Mutations in an antibody Fv modelled against an AraC/XylS-type helix-turn-helix protein

The starting design was an antibody Fv that sat mainly by its heavy-chain loops on an HTH AraC/XylS-type domain-containing protein from Hyphomicrobiales (possibly a single domain of it). All structures and changes in binding were computed, not measured. Residues are numbered sequentially along each chain.

Target: MIELCESLMADLELSAGTAGKVREILLLNLMRPTSFDVVASRLHMTIRTLRRKLDQENTSFRKLGDELKMQVAIKYLRDTELPMDDIAHSLGFSEAAILRRALKRWTNTGPREFRGGRHSVRN

Starting design: VH: EVQLVESGGGLVQPGGSLRLSCAASGFTIGNFDMNWVRQAPGKGLEWVSYIDYNDDSTYYADSVKGRFTISRDNAKNSLYLQMNSLRAEDTAVYYCARQDAYYFLAENAYSFDYWGQGTLVTVSS VL: DIVMTQSPLSLPVTPGEPASISCRSSQSLVDSYGDNLLDWYLQKPGQSPQLLIYLASNRDSGVPDRFSGSGSGTDFTLKISRVEAEDVGVYYCMQTLRLFTFGQGTRLEIK

Here is the predicted structure of the unmutated complex.
């Protein structure tokens, strides 16, 4: 798990500024539910101030969370043989079906498109 | 600063149509789920509709399904509500509201963090 | 459909005294992660609603600490430890588990 987190940080493009700091905090806490209050407190600001700064950076809590979950899910699917249930659980989804719907919504593709095949998100 | 400004309200006859607009400033509307919430005169709040930021999926209260259509134009940073087949019970102040998450690992932990001032729709003959 | 029921519907309060507003849902609002998916909103006279409490117990930024939310499952309470004149308005609970449903509102008035 720690090794996967380090690999994800190395492979992911972290944005500068406040959004990048938020992503870093969320990545270090992948296995634990984390409120954006806690994130804001770690950055020494209120949640409204944090939202305002993210607004200025053209993003949001929802968007950052979805992007990070998508990147982590794809990394798990590409780099491991973990069942969808285990991936879903690690990302805070109660069921694999919820993760499958989220992946389709985010990428317009399904989980088998990322496992051991010749296809990619771009192709 | 974040602002939401509704417009397009007015007097309309039963069976008529009206299009509401909500102009957003201080944020990019395409990064958020956006909502319409209404309040009949002297009554409580009723959620009407929302549009998902990611895939533009739309959701409606049963009371308006099939008659109302939510949409947005990201180039104009604006949200819309097309209201058709209006009834007297649709008379209300209509608010637009921004929705955002409060938890990273919870899918349904959302709140309405900013609201507009509202625009009045009166459906009367 | 989830039905949200508030009580009382009207709450006259003497300034400086505490106030308590109840909200009950027809179904549990606890999600699979243990969160209670309930918000509280205040609509002051002539104003738009504003968020007070999210996830049953968390104050939004700028909300005075005299406001507190509690409860879980189907029973929730908003408390104001000492009511001030600026607290007058209508208080709404809202469930967020399945779309959105507001309670009927509780009108808080100074008597």
């Amino acid at each position: 798990m720690i090794e996967l987190c380090e690999s994800l940080m190395a492979d992911l493009e972290l944005s500068a500024g406040t959004a990048g700091k938020v992503r870093e905090i969320l990545l270090l806490n992948l296995m634990r539910p984390t409120s954006f209050d806690v994130v804001a407190s770690r950055l020494h600001m209120t949640i409204r101030t944090l939202r305002r700064k993210l607004d200025q950076e053209n993003t949001s809590f929802r968007k950052l969370g979805d992007e990070l979950k998508m990147q982590v899910a794809i990394k798990y699917l590409r780099d491991t043989e973990l069942p969808m249930d285990d991936i879903a659980h690690s990302l805070g989804f109660s069921e694999a079906a919820i993760l499958r719907r989220a992946l389709k919504r985010w990428t317009n593709t399904g989980p088998r498109e990322f496992r051991g095949g010749r296809h990619s998100v771009r192709n | 600063e974040v602002q939401l400004v509704e417009s397009g309200g007015g007097l309309v006859q039963p069976g008529g149509s009206l299009r509401l607009s909500c102009a957003a400033s201080g944020f990019t509307i395409g990064n958020f789920d956006m909502n319409w919430v209404r309040q009949a005169p002297g009554k409580g709040l009723e959620w009407v509709s929302y549009i998902d930021y990611n895939d533009d999926s739309t959701y409606y209260a049963d009371s308006v399904k099939g008659r109302f259509t939510i949409s947005r134009d990201n180039a104009k940073n604006s949200l819309y509500l097309q209201m058709n087949s209006l009834r007297a019970e649709d008379t209300a102040v209509y608010y637009c509201a921004r929705q955002d998450a409060y938890y990273f690992l919870a899918e349904n932990a959302y709140s309405f963090d900013y609201w507009g001032q509202g625009t009045l729709v009166t459906v009367s003959s | 459909d989830i039905v949200m029921t508030q009580s009382p519907l009207s709450l006259p309060v003497t300034p400086g005294e505490p106030a308590s507003i109840s909200c009950r849902s027809s179904q549990s609002l606890v999600d699979s992660y243990g969160d209670n998916l309930l918000d509280w909103y205040l609509q002051k006279p002539g104003q738009s609603p504003q968020l007070l409490i999210y996830l049953a117990s968390n104050r939004d930024s700028g909300v005075p600490d005299r406001f507190s939310g509690s409860g879980s499952g189907t029973d929730f309470t908003l408390k104001i430890s000492r009511v001030e004149a600026e607290d007058v308005g209508v208080y709404y609970c809202m469930q967020t588990l399945r779309l959105f449903t507001f309670g009927q509102g509780t009108r808080l008035e100074i008597k």

Heavy-chain CDR-H3 lay between target loop residues 30–35 and the helix bearing Phe61 to Lys69, while CDR-H1 and CDR-H2 met target residues from Asp55 to Asp66. The light chain added a few contacts. Each mutant was made from and compared with the baseline, the best design up to that point.

Heavy-chain Tyr102Pro replaced a CDR-H3 residue that lay against target Ile47 and Arg51 and shared a backbone hydrogen bond with Phe36. Its predicted binding was far weaker than the baseline's. No reliable pose emerged; proline, with its constrained backbone and missing amide hydrogen, probably disrupted that pairing.

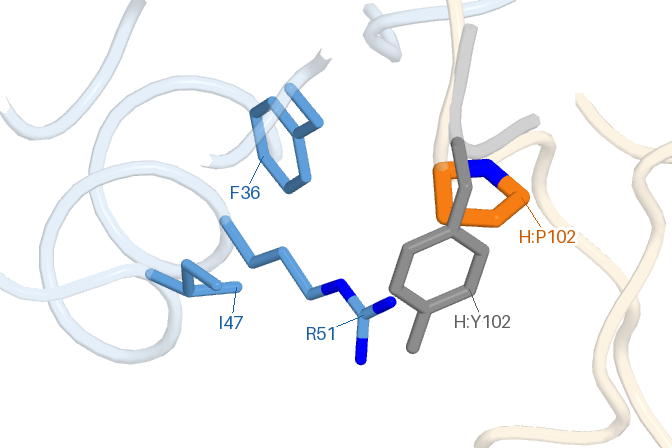
Heavy-chain Tyr102Pro, old side chain in gray and new in orange, with target Phe36, Ile47 and Arg51 in blue. In every panel, a dashed line is a polar contact in that particular model; the text counts only contacts that most of the models share.

Heavy-chain Tyr103Pro altered the next residue, which rested on target Thr34 and Ser35. Bearing this mutation, the Fv was predicted to bind far less strongly. It could not be placed with confidence, and proline may have distorted a stretch whose flanking residues both paired with the target backbone.

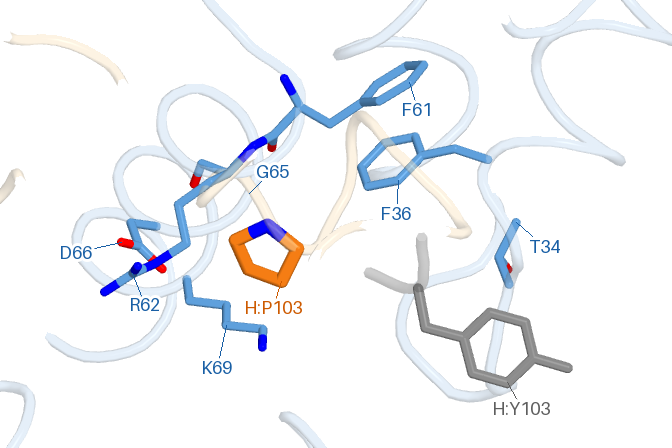
Heavy-chain Tyr103Pro laid onto the earlier design's pose, with target residues including Thr34, Phe36 and Arg62.

Heavy-chain Asp100Gly removed a CDR-H3 carboxylate that formed a salt bridge with target Arg51, hydrogen-bonded to the backbone of Phe61 and Arg62, and touched Phe61. The model suggested that affinity fell sharply. The pose was uncertain, plausibly because glycine both removed a polar anchor and loosened the loop.

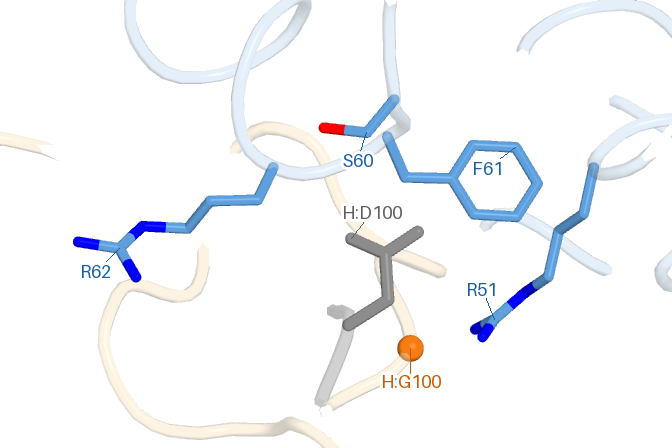
Heavy-chain Asp100Gly laid onto the earlier design's pose, with target Arg51, Ser60, Phe61 and Arg62.

Heavy-chain Gly26Glu added a charge in CDR-H1, where glycine had grazed target Asp55. It seemed to leave predicted affinity intact. Glutamate stayed just as marginal, although heavy-chain Arg98 no longer lay near the like charge of target Arg51 and heavy-chain Glu107 left Phe93.

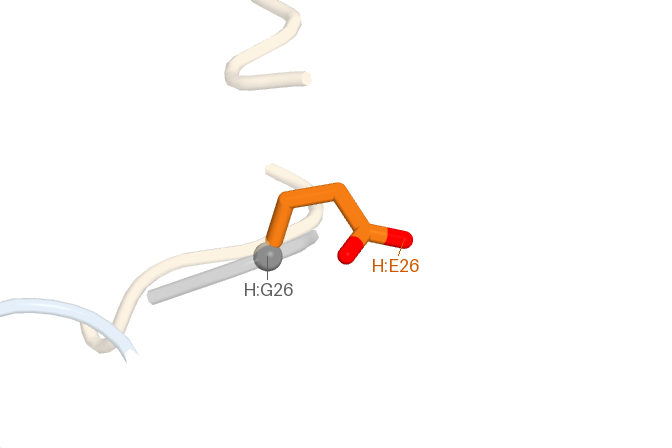
Heavy-chain Gly26Glu, with no target residue close enough to draw.

Heavy-chain Tyr102Ser removed the ring that met target Ile47 and Arg51. The computed verdict was an equivalent binder. Serine lost those contacts but kept the backbone bond to Phe36, while heavy-chain Leu105 and Glu107 reached target Met31 and Ser94, respectively. Together with the proline mutant, this suggested that the backbone mattered more here than the ring.

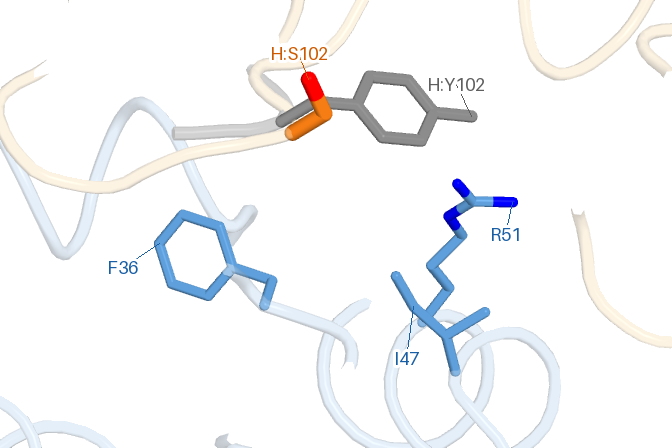
Heavy-chain Tyr102Ser with target Phe36, Ile47 and Arg51.

Heavy-chain Phe32His changed a CDR-H1 ring that leaned on target Ser60. Its predicted binding was stronger, and it became the baseline. Histidine kept that contact, heavy-chain Asp55 gained a salt bridge with target Arg105, and heavy-chain Phe104 reached target Phe36. A smaller, more polar ring may have suited these polar surroundings, though its own contacts did not explain the gain.

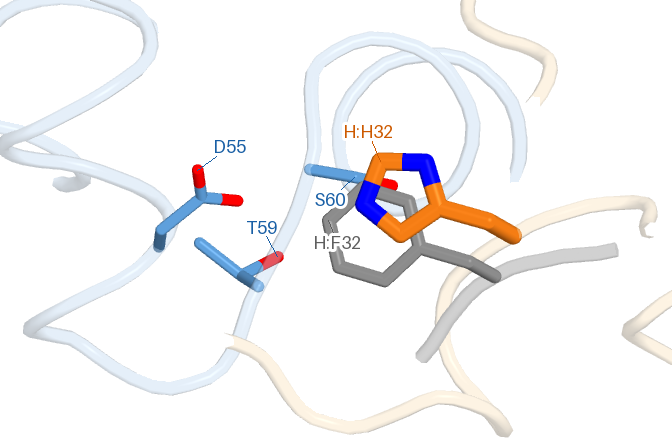
Heavy-chain Phe32His with target Asp55, Thr59 and Ser60.

Light-chain Asp35Tyr replaced a CDR-L1 residue with no consistent target contact. With this mutation, the Fv was predicted to bind about as strongly as the baseline. Tyrosine settled against target Pro33 and heavy-chain Phe104 against Thr34, but the extra packing apparently added little.

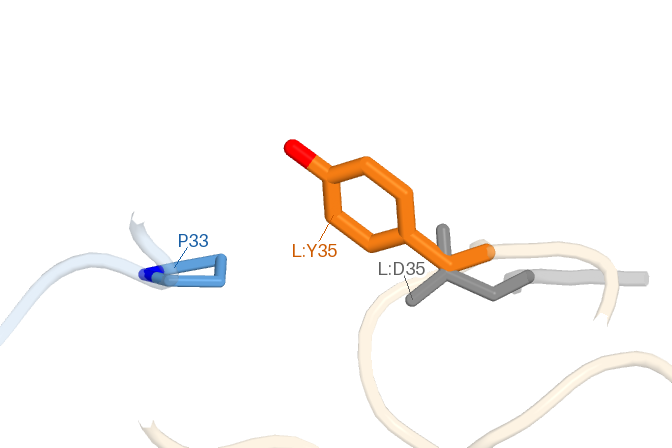
Light-chain Asp35Tyr with target Pro33.

Heavy-chain Phe104Ser shortened a CDR-H3 residue nestled among target Leu26, Leu30, Phe36, Gly65, Leu68 and Lys69, its backbone bonded to Thr34. The model put affinity lower than before. Serine kept that bond and added another to Thr34, but packed only against Leu26 and Phe61; heavy-chain Asp55 also lost its bridge to target Arg105. The largely hydrophobic pocket was probably left underfilled.

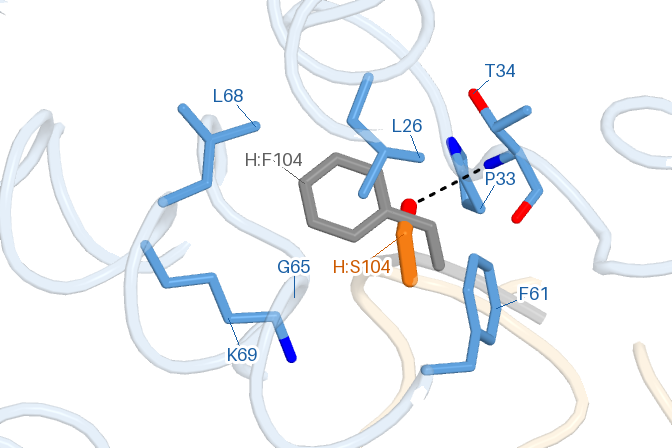
Heavy-chain Phe104Ser with target residues including Leu26, Thr34, Phe61 and Leu68.

Heavy-chain Asn54Leu changed a CDR-H2 residue that only brushed target Arg105 and Trp106. Predicted affinity appeared unaffected. Leucine lay against both, and heavy-chain Asp52 gained a salt bridge with Arg105, yet contacts at this edge seemed to count for little.

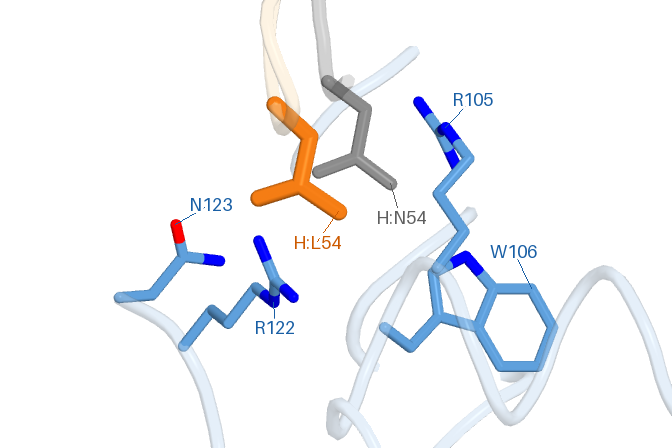
Heavy-chain Asn54Leu with target Arg105, Trp106, Arg122 and Asn123.

Heavy-chain Phe104Arg put a long, charged side chain in place of the ring held by target Leu26, Leu30 and Leu68. The prediction was an impaired binder. Arginine only skimmed Thr34 and Lys69, losing the pocket contacts and the backbone bond. As with serine, the likely cost was lost hydrophobic burial, perhaps compounded by repulsion from Lys69.

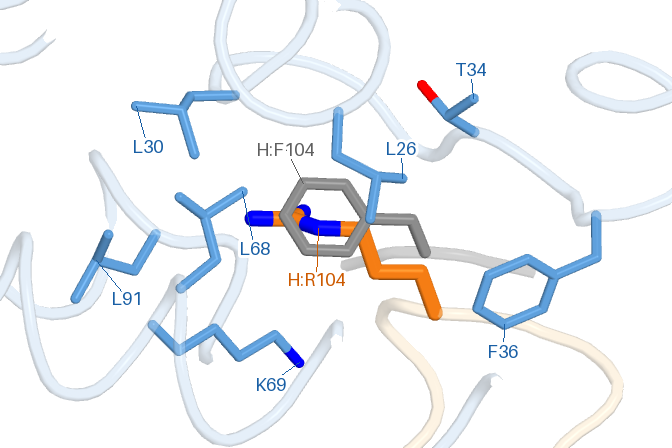
Heavy-chain Phe104Arg with target residues including Leu26, Leu30, Thr34 and Lys69.

Heavy-chain Phe27Tyr added a hydroxyl to a CDR-H1 ring lying against target Asp55. Its computed binding was on par with the baseline's. Tyrosine made the same contact, and the hydroxyl found no target partner.

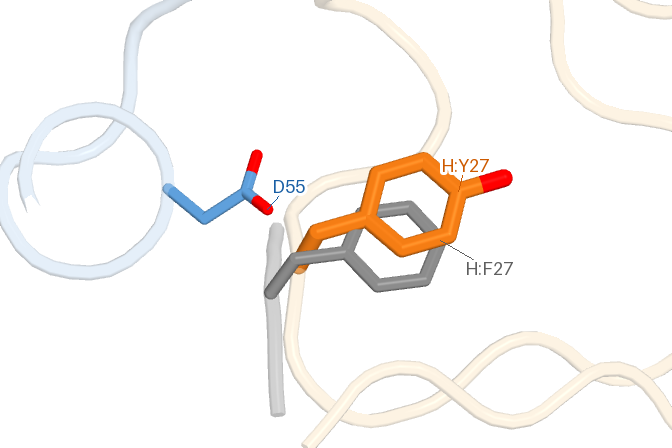
Heavy-chain Phe27Tyr with target Asp55.

Light-chain Ser61Arg enlarged a CDR-L2 residue that touched target Arg48 and made hydrogen bonds to it involving the backbone. This mutant was expected to bind less strongly. Arginine lost those interactions and made only glancing contact with Thr46 and Ile47, while heavy-chain Phe104 left target Phe36. Its bulk and positive charge probably fitted poorly beside Arg48.

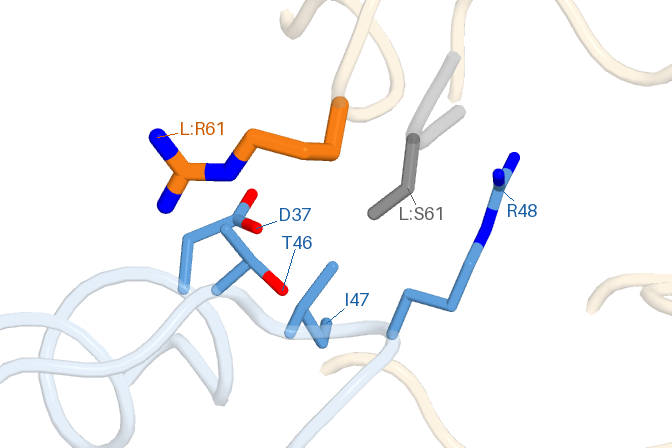
Light-chain Ser61Arg with target Asp37, Thr46, Ile47 and Arg48.

Heavy-chain Ala106Asp introduced an acid where CDR-H3 just reached target Lys69. The model left affinity about where it was. Aspartate made no lasting target contact. Heavy-chain Asn54 engaged target Arg105 and Trp106, and heavy-chain Tyr110 hydrogen-bonded to Arg62, but losing the bridge from heavy-chain Asp55 to Arg105 may have offset this.

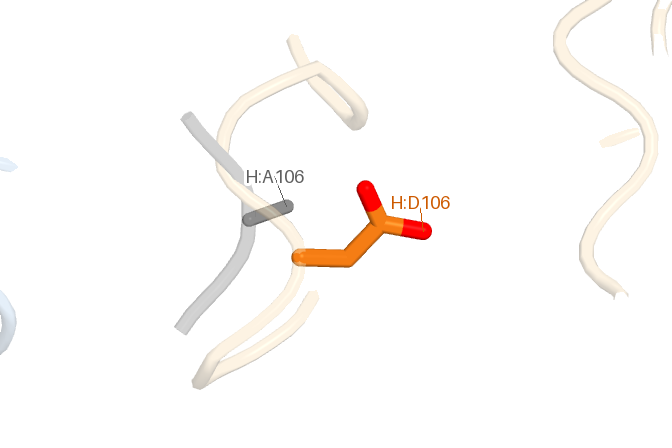
Heavy-chain Ala106Asp, with no target residue close enough to draw.

Heavy-chain Gly26Asp placed a shorter acid at the glycine bordering target Asp55. It seemed to preserve predicted affinity. Heavy-chain His32 gained a hydrogen bond to target Asp55, but the new aspartate, like glutamate, was probably too peripheral to matter.

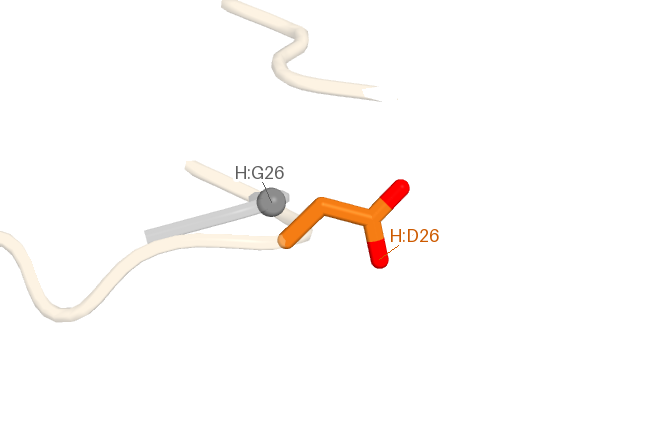
Heavy-chain Gly26Asp, with no target residue close enough to draw.

Light-chain Ser61Thr added a methyl group to the serine bonded to target Arg48. The mutant was computed to be an equivalent binder. Threonine lost the hydrogen bonds but sat against Thr46 and Arg48. Heavy-chain Phe104 again left target Phe36, so that loss alone was unlikely to explain the arginine result.

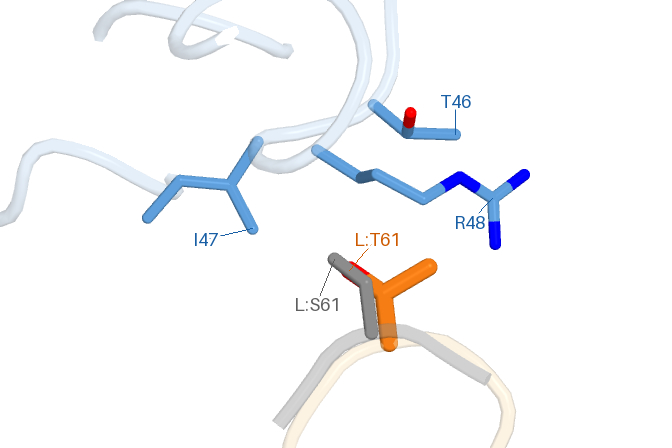
Light-chain Ser61Thr with target Thr46, Ile47 and Arg48.

Heavy-chain Tyr53Arg replaced a CDR-H2 ring that lay across target Arg62, Lys63 and Asp66 and hydrogen-bonded to Asp66. Its predicted binding was far weaker than the baseline's. No dependable pose was found; placing another positive charge beside Arg62 and Lys63, and losing the ring, probably outweighed any attraction to Asp66.

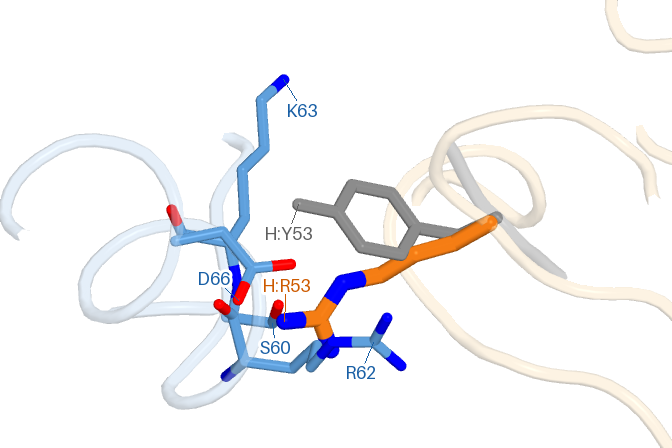
Heavy-chain Tyr53Arg laid onto the earlier design's pose, with target Ser60, Arg62, Lys63 and Asp66.

Heavy-chain Tyr103Ser trimmed the ring resting on target Pro33, Thr34 and Ser35. Bearing this mutation, the Fv was predicted to bind more strongly, and it became the baseline. Serine touched that loop only lightly, and heavy-chain Tyr102 gained contact with target Phe61. Heavy-chain Leu105 and Tyr110 lost contact with target Lys69 and Arg62, respectively, and heavy-chain Asp113 lost its salt bridge to Arg51. The contacts did not clearly explain the gain, but serine may have let CDR-H3 settle without proline's backbone constraint.

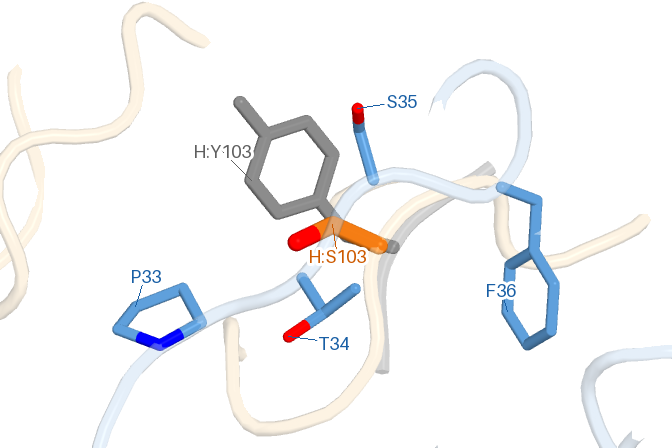
Heavy-chain Tyr103Ser with target Pro33, Thr34, Ser35 and Phe36.

The best design overall carried only heavy-chain Phe32His/Tyr103Ser. It was predicted to bind far better than the starting design, with moderate confidence in the interface.

Final design: VH: EVQLVESGGGLVQPGGSLRLSCAASGFTIGNHDMNWVRQAPGKGLEWVSYIDYNDDSTYYADSVKGRFTISRDNAKNSLYLQMNSLRAEDTAVYYCARQDAYSFLAENAYSFDYWGQGTLVTVSS VL: DIVMTQSPLSLPVTPGEPASISCRSSQSLVDSYGDNLLDWYLQKPGQSPQLLIYLASNRDSGVPDRFSGSGSGTDFTLKISRVEAEDVGVYYCMQTLRLFTFGQGTRLEIK

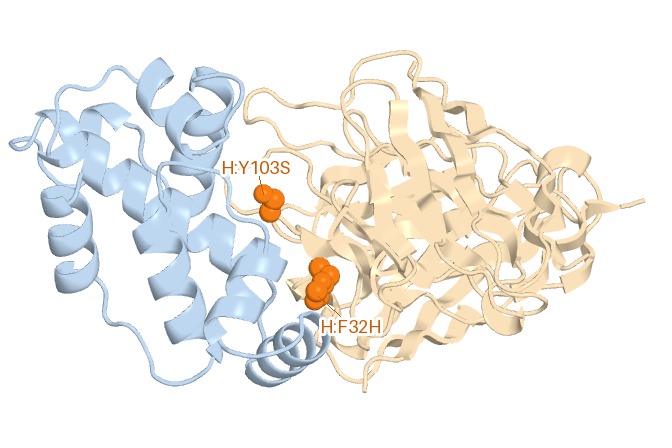
The whole final complex, target in pale blue and binder in pale orange, with side chains that differ from the start as orange spheres.

The predictions favored a large hydrophobic side chain at heavy-chain 104, filling the target pocket of Leu26, Leu30, Phe36 and Leu68, with CDR-H3 backbone bonds to target Thr34 and Phe36. They also favored heavy-chain Asp100 against the backbone of target Phe61 and Arg62, and heavy-chain Tyr53 across Arg62, Lys63 and Asp66. Histidine was preferred to phenylalanine at heavy-chain 32 and serine to tyrosine at 103, while light-chain 61 suited a small hydroxyl-bearing residue beside target Arg48. Extra contacts at the rim brought no clear predicted gain. The models argued against proline at heavy-chain 102 or 103, glycine at 100, serine or arginine at 104, and arginine facing the target's basic residues from heavy-chain 53 or light-chain 61.